The target was a DUF3127 domain-containing protein from Lachnospiraceae, possibly a single domain of it.

Target sequence: MEIVGKNYTTKKNGERVSTLQVLQPYEEYYNSADGSRGCVGMRTEAIYVGSYDISDLEIGMEIEIYYDKAVSTAKGTFQTVKKIIVL

Starting nanobody, numbered sequentially along the chain: EVQLVESGGGLVQPGGSLRLSCAASGGTFRNSNMGWFRQAPGKEREFVAAISLYNGKTAYADSVKGRFTISADNSKNTAYLQMNSLKPEDTAVYYCAKFSNSYGFDWGQGTLVTVSS

Backbone model:
Amino acid sequence: MEIVGKNYTTKKNGERVSTLQVLQPYEEYYNSADGSRGCVGMRTEAIYVGSYDISDLEIGMEIEIYYDKAVSTAKGTFQTVKKIIVL
Amino acid sequence: EVQLVESGGGLVQPGGSLRLSCAASGGTFRNSNMGWFRQAPGKEREFVAAISLYNGKTAYADSVKGRFTISADNSKNTAYLQMNSLKPEDTAVYYCAKFSNSYGFDWGQGTLVTVSS
């Protein structure tokens, strides 16, 4: 996926958390077999990366994300970013 | 369904070299990466190296930069990891992976690399 944006916010405790905006190809199921439904170009996604350091990530970089194992809690299932692989 | 077959693991002395291979079969090859992850006893699986099968770009963990080289042969659907200047800290089970954000991760069974005098 390609980075097209990044933004941050500072929480009340002073922690900075970040989000990446990325472009991805449409999945193949978006195109119907009879051609009545289709797609052109890329789709966008916002990926919350928390406190992961993104200072070295630049617009236009190609990345892949490796997550930690999902952790189930009383509030739900969570995955944290373990590594952003820049290709 | 993707199948990954790893080879090349073994016992080697510090400063030695090994070459790992991973042949992929089945599934689609488009917009995929191949790479290597490793897991030492009592540690979490960690990223080692990756190569894009689309454009040939590579990535390395800081701990292996300058010592390890990843390559791919797209005609054979095979990735290679040349491991030079091996250290005891490189001892782990090495897992081949084929992955993308669209497909997630497919894993090999792992090959043991032991670096010991």

No affinities were measured, and every structure and binding outcome here was a prediction.

## Round 1

We began with N33R + A59R, in the binder's CDR1 and CDR2. The starting design had no reliable pose, so neither old residue had a known partner. With these mutations, predicted association with the target deteriorated. The variant could not be placed reliably either, leaving no contacts to explain the decline. The starting design remained our template.

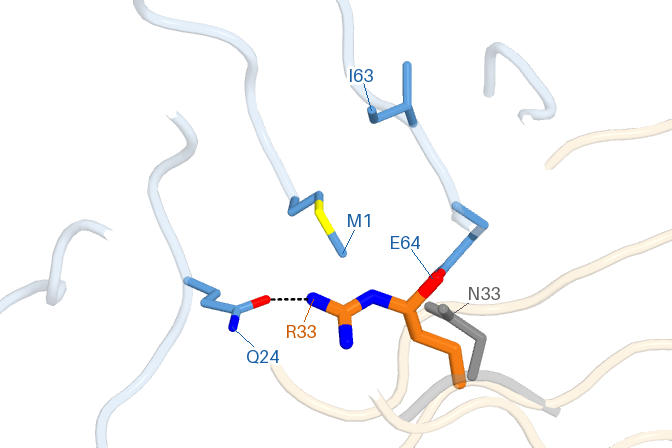
N33R near target M1, Q24, I63 and E64, with the old binder overlaid on the new pose, the old side chain gray, the new one orange and target residues blue. In every panel, a dashed line is a polar contact in that particular model; the text goes by what most predictions agree on, which may be fewer bonds.

## Round 2

Next came A50I, at a CDR2 alanine whose partners were likewise unknown. The binder with A50I was predicted to outbind the template and took its place. A credible pose emerged, with I50 resting against target E64 and L87. The larger, branched side chain probably reached a nonpolar patch formed by the leucine and the glutamate's carbon stem.

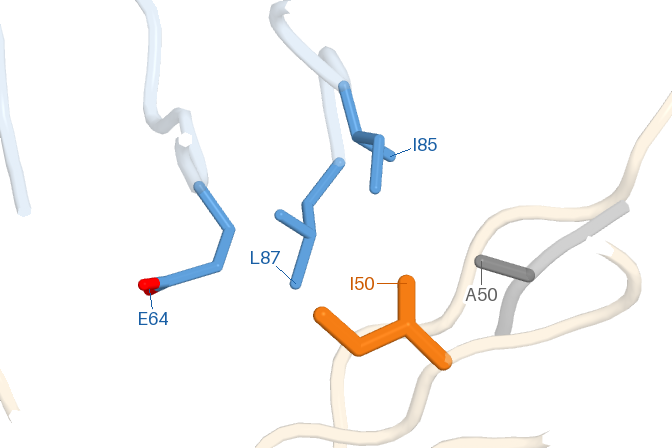
A50I with target E64, I85 and L87.

## Round 3

F29N replaced a CDR1 phenylalanine that had no consistent contact with the target. Applied to the template, it disfavored predicted binding and was dropped. The pose became uncertain. Lost contacts could not explain this, but a hydrophobic residue here may have supported the loop's shape.

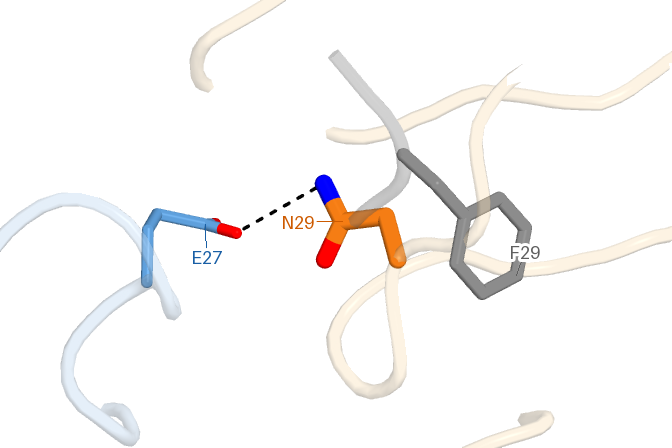
F29N with target E27.

## Round 4

K57M + A59W changed CDR2 residues that both leaned on target L87. The affinity prediction was a steep decline from the template, which we retained. No dependable pose remained. Tryptophan might have crowded the leucine, or the lysine's charge might have mattered, but the pair could not be separated.

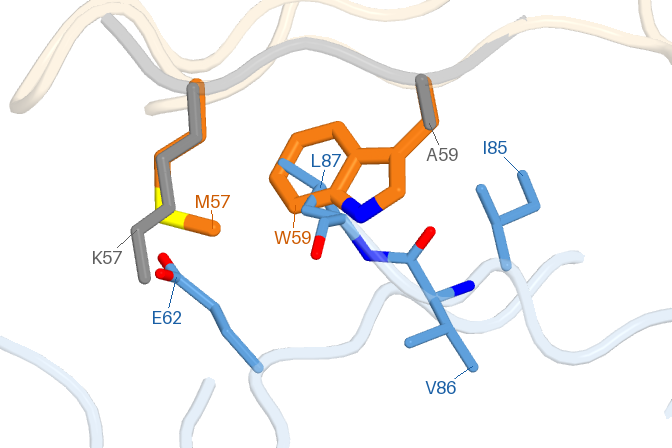
K57M + A59W overlaid on the earlier pose, with target E62, I85, V86 and L87.

## Round 5

In CDR3, we tried N101G + S102A. N101 grazed target M1, Q24 and E64, while S102 hydrogen-bonded to target Q24, R43 and E45 and, through its backbone, to Y67. The pair was predicted to benefit binding and entered the template.

The backbone of G101 now bonded to target E27. A102 kept the backbone bond to Y67 and settled against target I47, and binder R30 gained a salt bridge to target E28. Smaller side chains may have let the loop sit more snugly, though neither mutation could be credited alone.

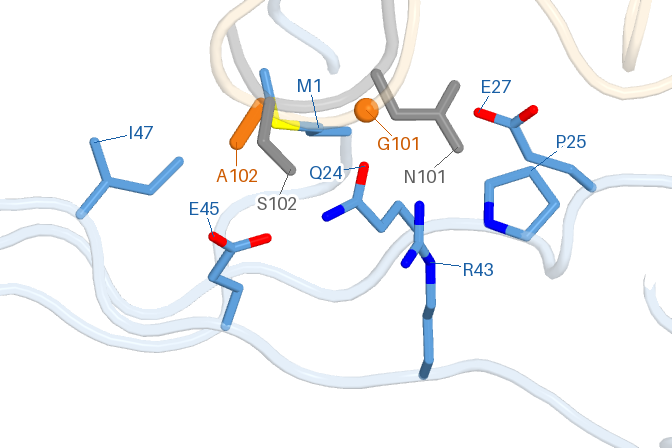
N101G + S102A with target M1, Q24, P25, E27, R43, E45 and I47.

## Round 6

F29M + R30K returned us to CDR1, where F29 now brushed target E28 and R30 formed the salt bridge with it. With this pair, modelled association held about level, and the template stayed. Neither new residue touched the target consistently, while binder Y54 picked up contact with target M42. The bridge seemed dispensable, and methionine may have kept the hydrophobic support that asparagine lacked.

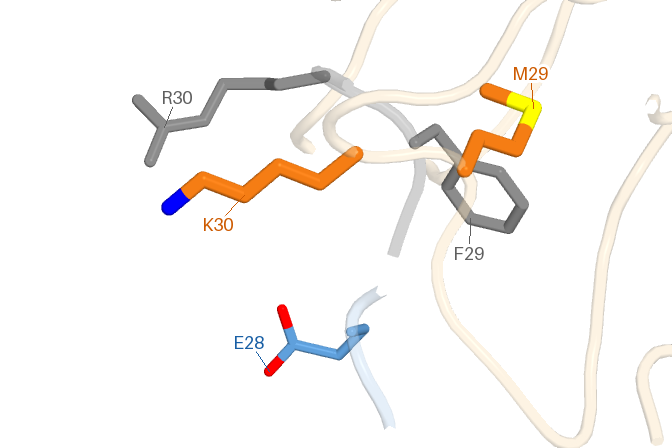
F29M + R30K with target E28.

## Round 7

R30K then came alone, changing only the arginine paired with target E28. This binder roughly matched the template in predicted affinity and was not adopted. K30 merely skimmed E28, again suggesting that the bridge added little, as is common for charge pairs exposed to water.

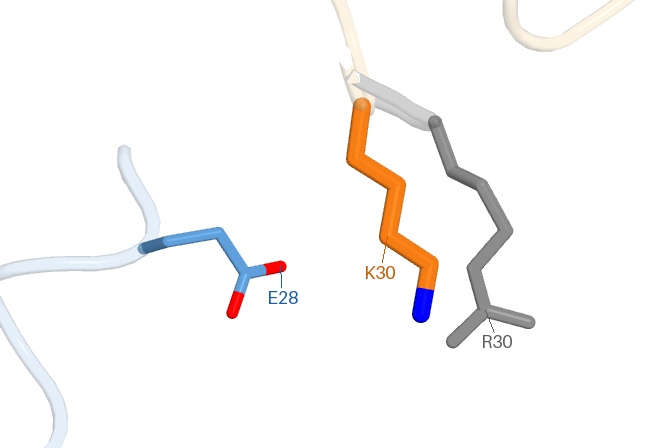
R30K with target E28.

## Round 8

N33L + I50S altered binder N33, which hydrogen-bonded to target E64, and binder I50, which lay against E64 and L87. Applied to the template, the pair strongly disfavored computed binding and was discarded. The model lost any clear pose. Leucine could not supply the side-chain hydrogen bond, and serine offered little nonpolar surface, so either might have been responsible.

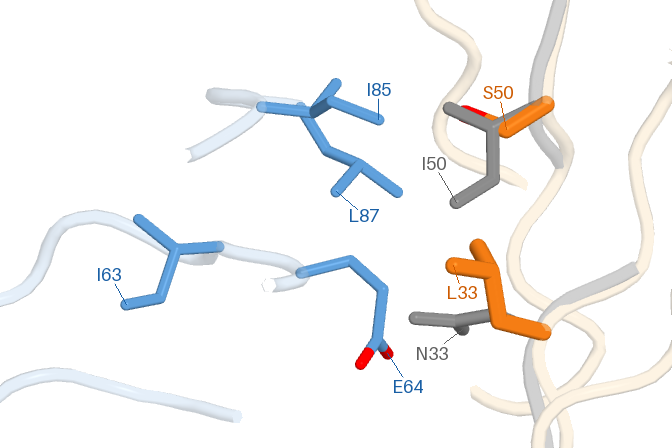
N33L + I50S overlaid on the earlier pose, with target I63, E64, I85 and L87.

## Round 9

F99D + Y103S replaced CDR3 aromatics, with F99 lying against target E64 and Y103 against target Y67. The predicted affinity fell far below the template's, and we kept neither. The binder no longer docked convincingly. Aspartate beside E64 could have been repelled, and serine would have given up the ring contact with Y67, but their shares were unresolved.

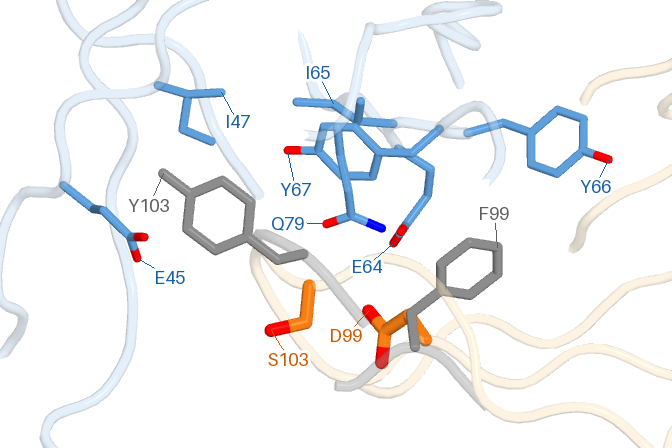
F99D + Y103S with target E45, I47, E64, I65, Y66, Y67 and Q79.

## Round 10

I50S was tried by itself, at the isoleucine touching target E64 and L87. It was predicted to be highly detrimental, and I50 stayed. Again there was no trustworthy pose. Serine alone was enough for a loss like that of round 8, probably because it left the nonpolar patch uncovered. The effect of N33L remained unknown.

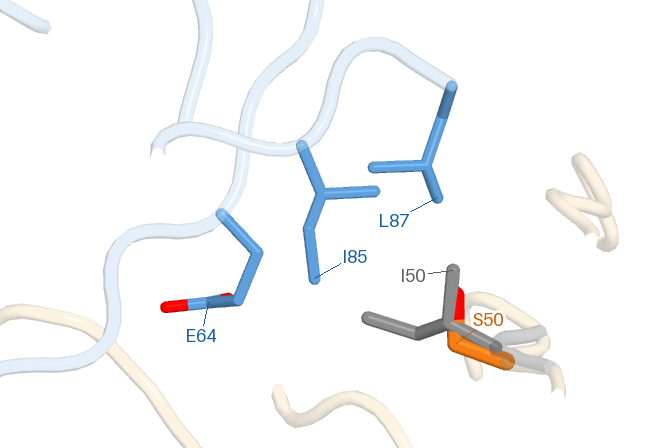
I50S overlaid on the earlier pose, with target E64, I85 and L87.

## Round 11

S52I enlarged a CDR2 serine that made only glancing contact with target E62 and L87. With S52I, predicted association deteriorated sharply, and the mutation was set aside. The pose could no longer be defined. There may have been too little room for a branched side chain, or the hydroxyl may have helped hold the loop.

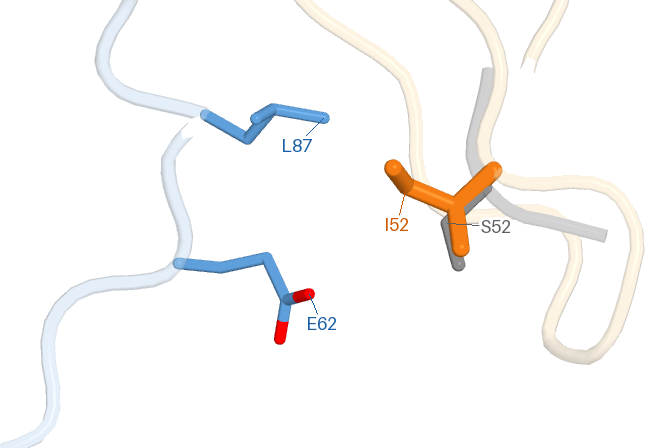
S52I with target E62 and L87.

## Round 12

Y54R + F99A changed CDR2 Y54, which rested on target P25, and CDR3 F99, which rested on target E64. The binder with both was expected to outbind the template and replaced it.

R54 formed a salt bridge with target E62, while A99 only brushed E64. Binder N33 moved against E64, binder R30 lost its bridge to target E28, and binder E44 came near the like charge of target D68. The new charge pair plausibly helped, although it was not isolated. The ring at position 99 was evidently not essential.

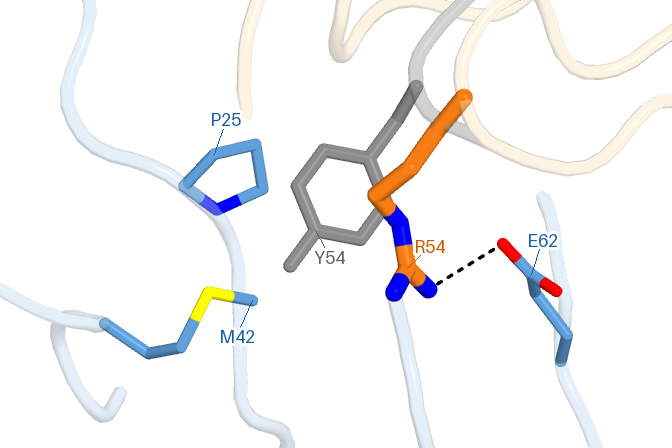
Y54R with target P25, M42 and E62.

## Round 13

R54Y + F105G acted on the arginine paired with target E62 and on a CDR3 phenylalanine lying against target Y66. Applied to the template, these mutations heavily disfavored predicted binding and were rejected.

The pose shifted, and neither new residue held a target contact. Binder F47 left target K83, binder A102 left target I47, and binder E44 moved away from target D68. Because earlier templates had tolerated Y54, losing F105 was a reasonable suspect, but the salt bridge disappeared too.

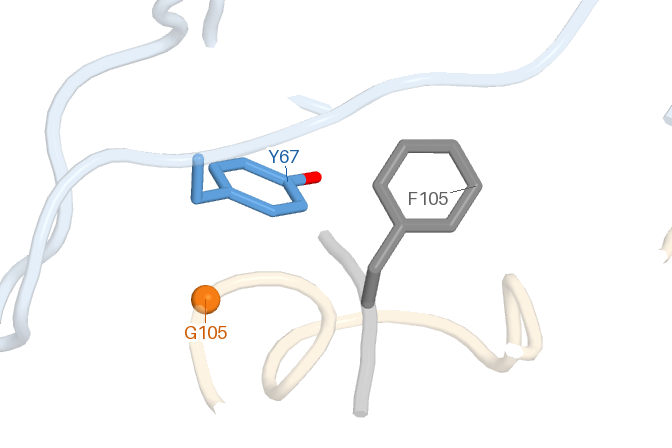
F105G with target Y67, the old binder overlaid on the new pose.

## Round 14

A102E changed a CDR3 alanine nestled against target M1, E45 and I47, its backbone bonded to target Q24 and Y67. The affinity forecast was a decline from the template, so alanine stayed. E102 only grazed target R43 and E45, and the backbone bonds were gone. A long acidic side chain probably fitted poorly in a tight site beside another glutamate.

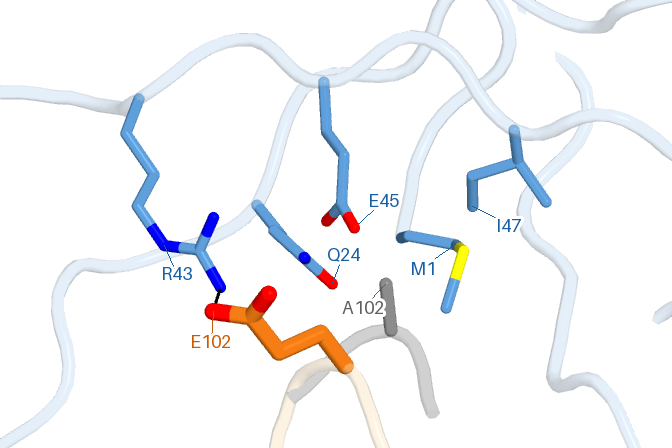
A102E with target M1, Q24, R43, E45 and I47.

## Round 15

I51Y + T58F put aromatics at CDR2 positions that both had slight contact with target L87. The pair was predicted to be beneficial and became part of the template.

Y51 made no lasting target contact, and F58 still only brushed L87. Elsewhere, binder N33 gained a hydrogen bond to target E62, and binder N31 left target P25. The rings' own contacts did not explain the gain, so one or both may have adjusted the neighboring loops.

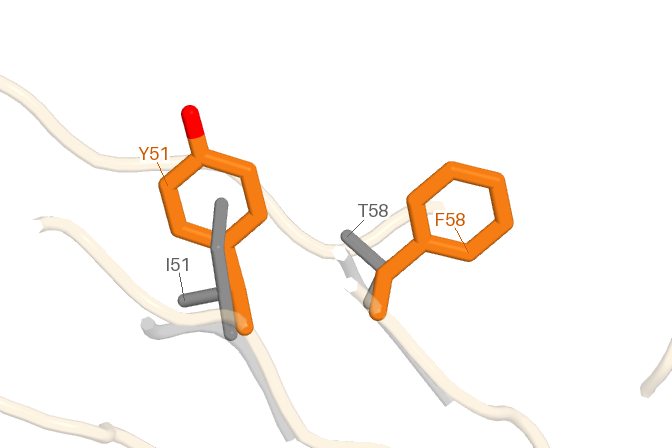
I51Y + T58F, with no target residue close enough to be drawn.

## Round 16

I50A restored the original alanine where isoleucine met target E64 and L87. With this reversion, modelled association deteriorated severely, and I50 was retained. The pose became unreliable, as it had with serine. Even after the other changes, the interface seemed to depend on nonpolar bulk here.

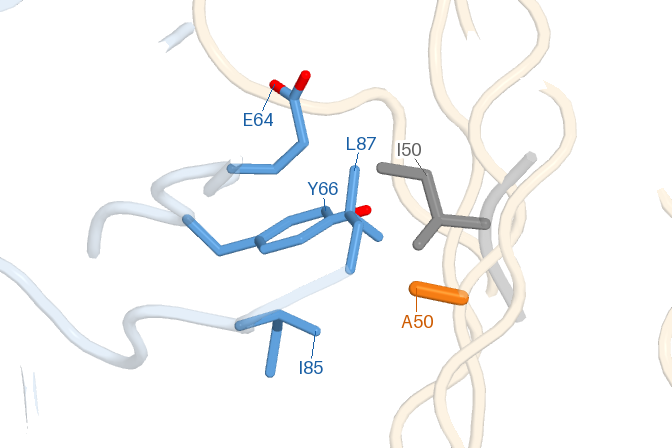
I50A with target E64, Y66, I85 and L87.

## Round 17

K57R + A99R changed binder K57, which lay along target L87, and binder A99, now against target E64. This binder was predicted to underperform the template by a wide margin and went no further.

R57 touched target E62 and L87, and R99 formed a salt bridge with E64 and a hydrogen bond to the backbone of target I65. Binder N31 regained target P25. However, binder N33 lost its bond to E62 and its packing against E64, and binder A102 left target I47. One or both arginines may have displaced contacts worth more than those they made.

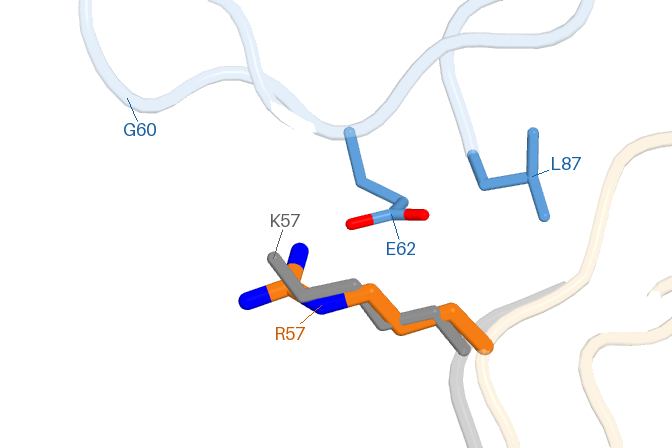
K57R with target G60, E62 and L87.

## Round 18

A99P altered the same CDR3 alanine beside target E64. Applied to the template, it disfavored computed binding and was not kept. P99 still touched E64, binder Y103 gained packing and a hydrogen bond with target E45, and the backbone of binder A102 bonded to target Q24. But binder F105 lost target E64, I65 and I85. Proline's constrained backbone probably redirected the loop at the expense of that ring.

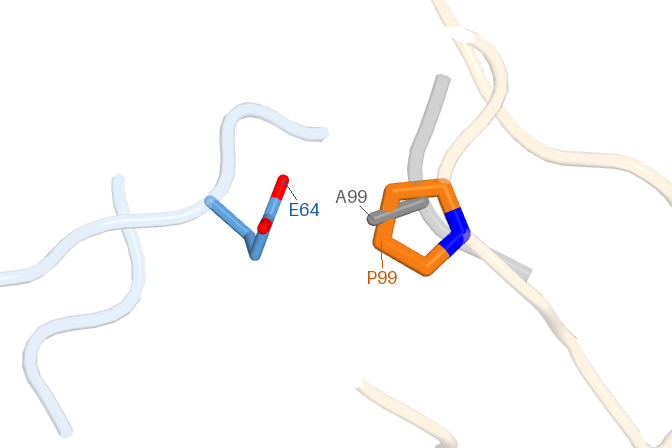
A99P with target E64.

## Round 19

F58Y added a hydroxyl to the CDR2 ring that skimmed target L87. It was predicted to be about neutral for binding, and the template stood. Y58 made the same faint contact, suggesting that the hydroxyl found no useful partner on the target.

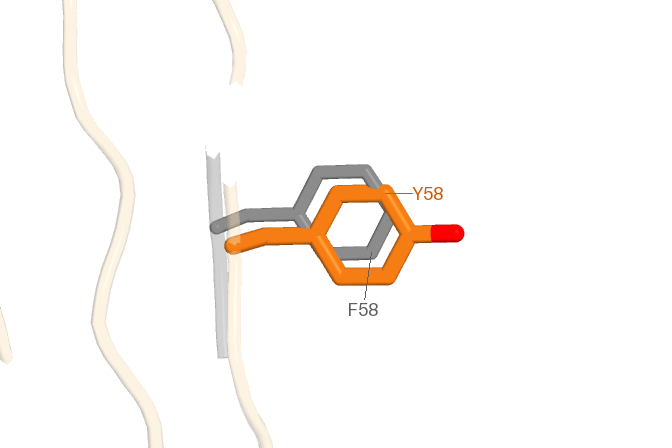
F58Y, with no target residue close enough to be drawn.

## The design and its target

The best design came from round 15 and carried A50I + I51Y + Y54R + T58F + F99A + N101G + S102A. Its predicted binding was far better than the start's, with moderate confidence in the modelled interface.

Final sequence: EVQLVESGGGLVQPGGSLRLSCAASGGTFRNSNMGWFRQAPGKEREFVAIYSLRNGKFAYADSVKGRFTISADNSKNTAYLQMNSLKPEDTAVYYCAKASGAYGFDWGQGTLVTVSS

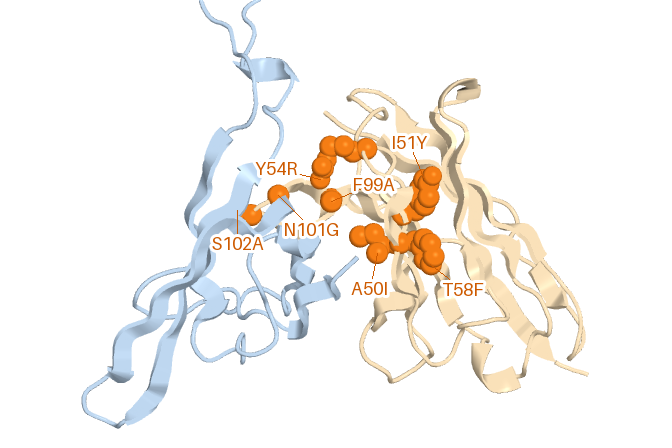
The final complex, with the target pale blue, the binder pale orange and side chains changed from the start as orange spheres.

The predictions favored nonpolar cover for the target's strands around E64, Y66 and I85, extending to L87. The clearest case was a bulky hydrophobic residue at binder position 50. Binder F105 spanned target E64, I65, Y66 and I85, and binder K57 lay along L87. The framework contributed too, though it was never varied: F37, R45 and W107 met target Y66, F47 met target K83 and I85, and E44 paired with target K82 despite nearby D68.

Around that core, the favored design had polar partners for the target's glutamates, with binder R54 at E62, N33 at E62 and E64, and T28 at E28. It kept small residues at binder positions 52, 99, 101 and 102, letting A102 fit against target E45 and I47 while its backbone bonded to Y67.

The predictions argued against alanine or serine at binder position 50, isoleucine at 52, asparagine at 29, proline at 99 and glutamate at 102. Combinations that removed Y103 or F105 also fared badly, and an added salt bridge was no bargain when it came with the loss of existing packing.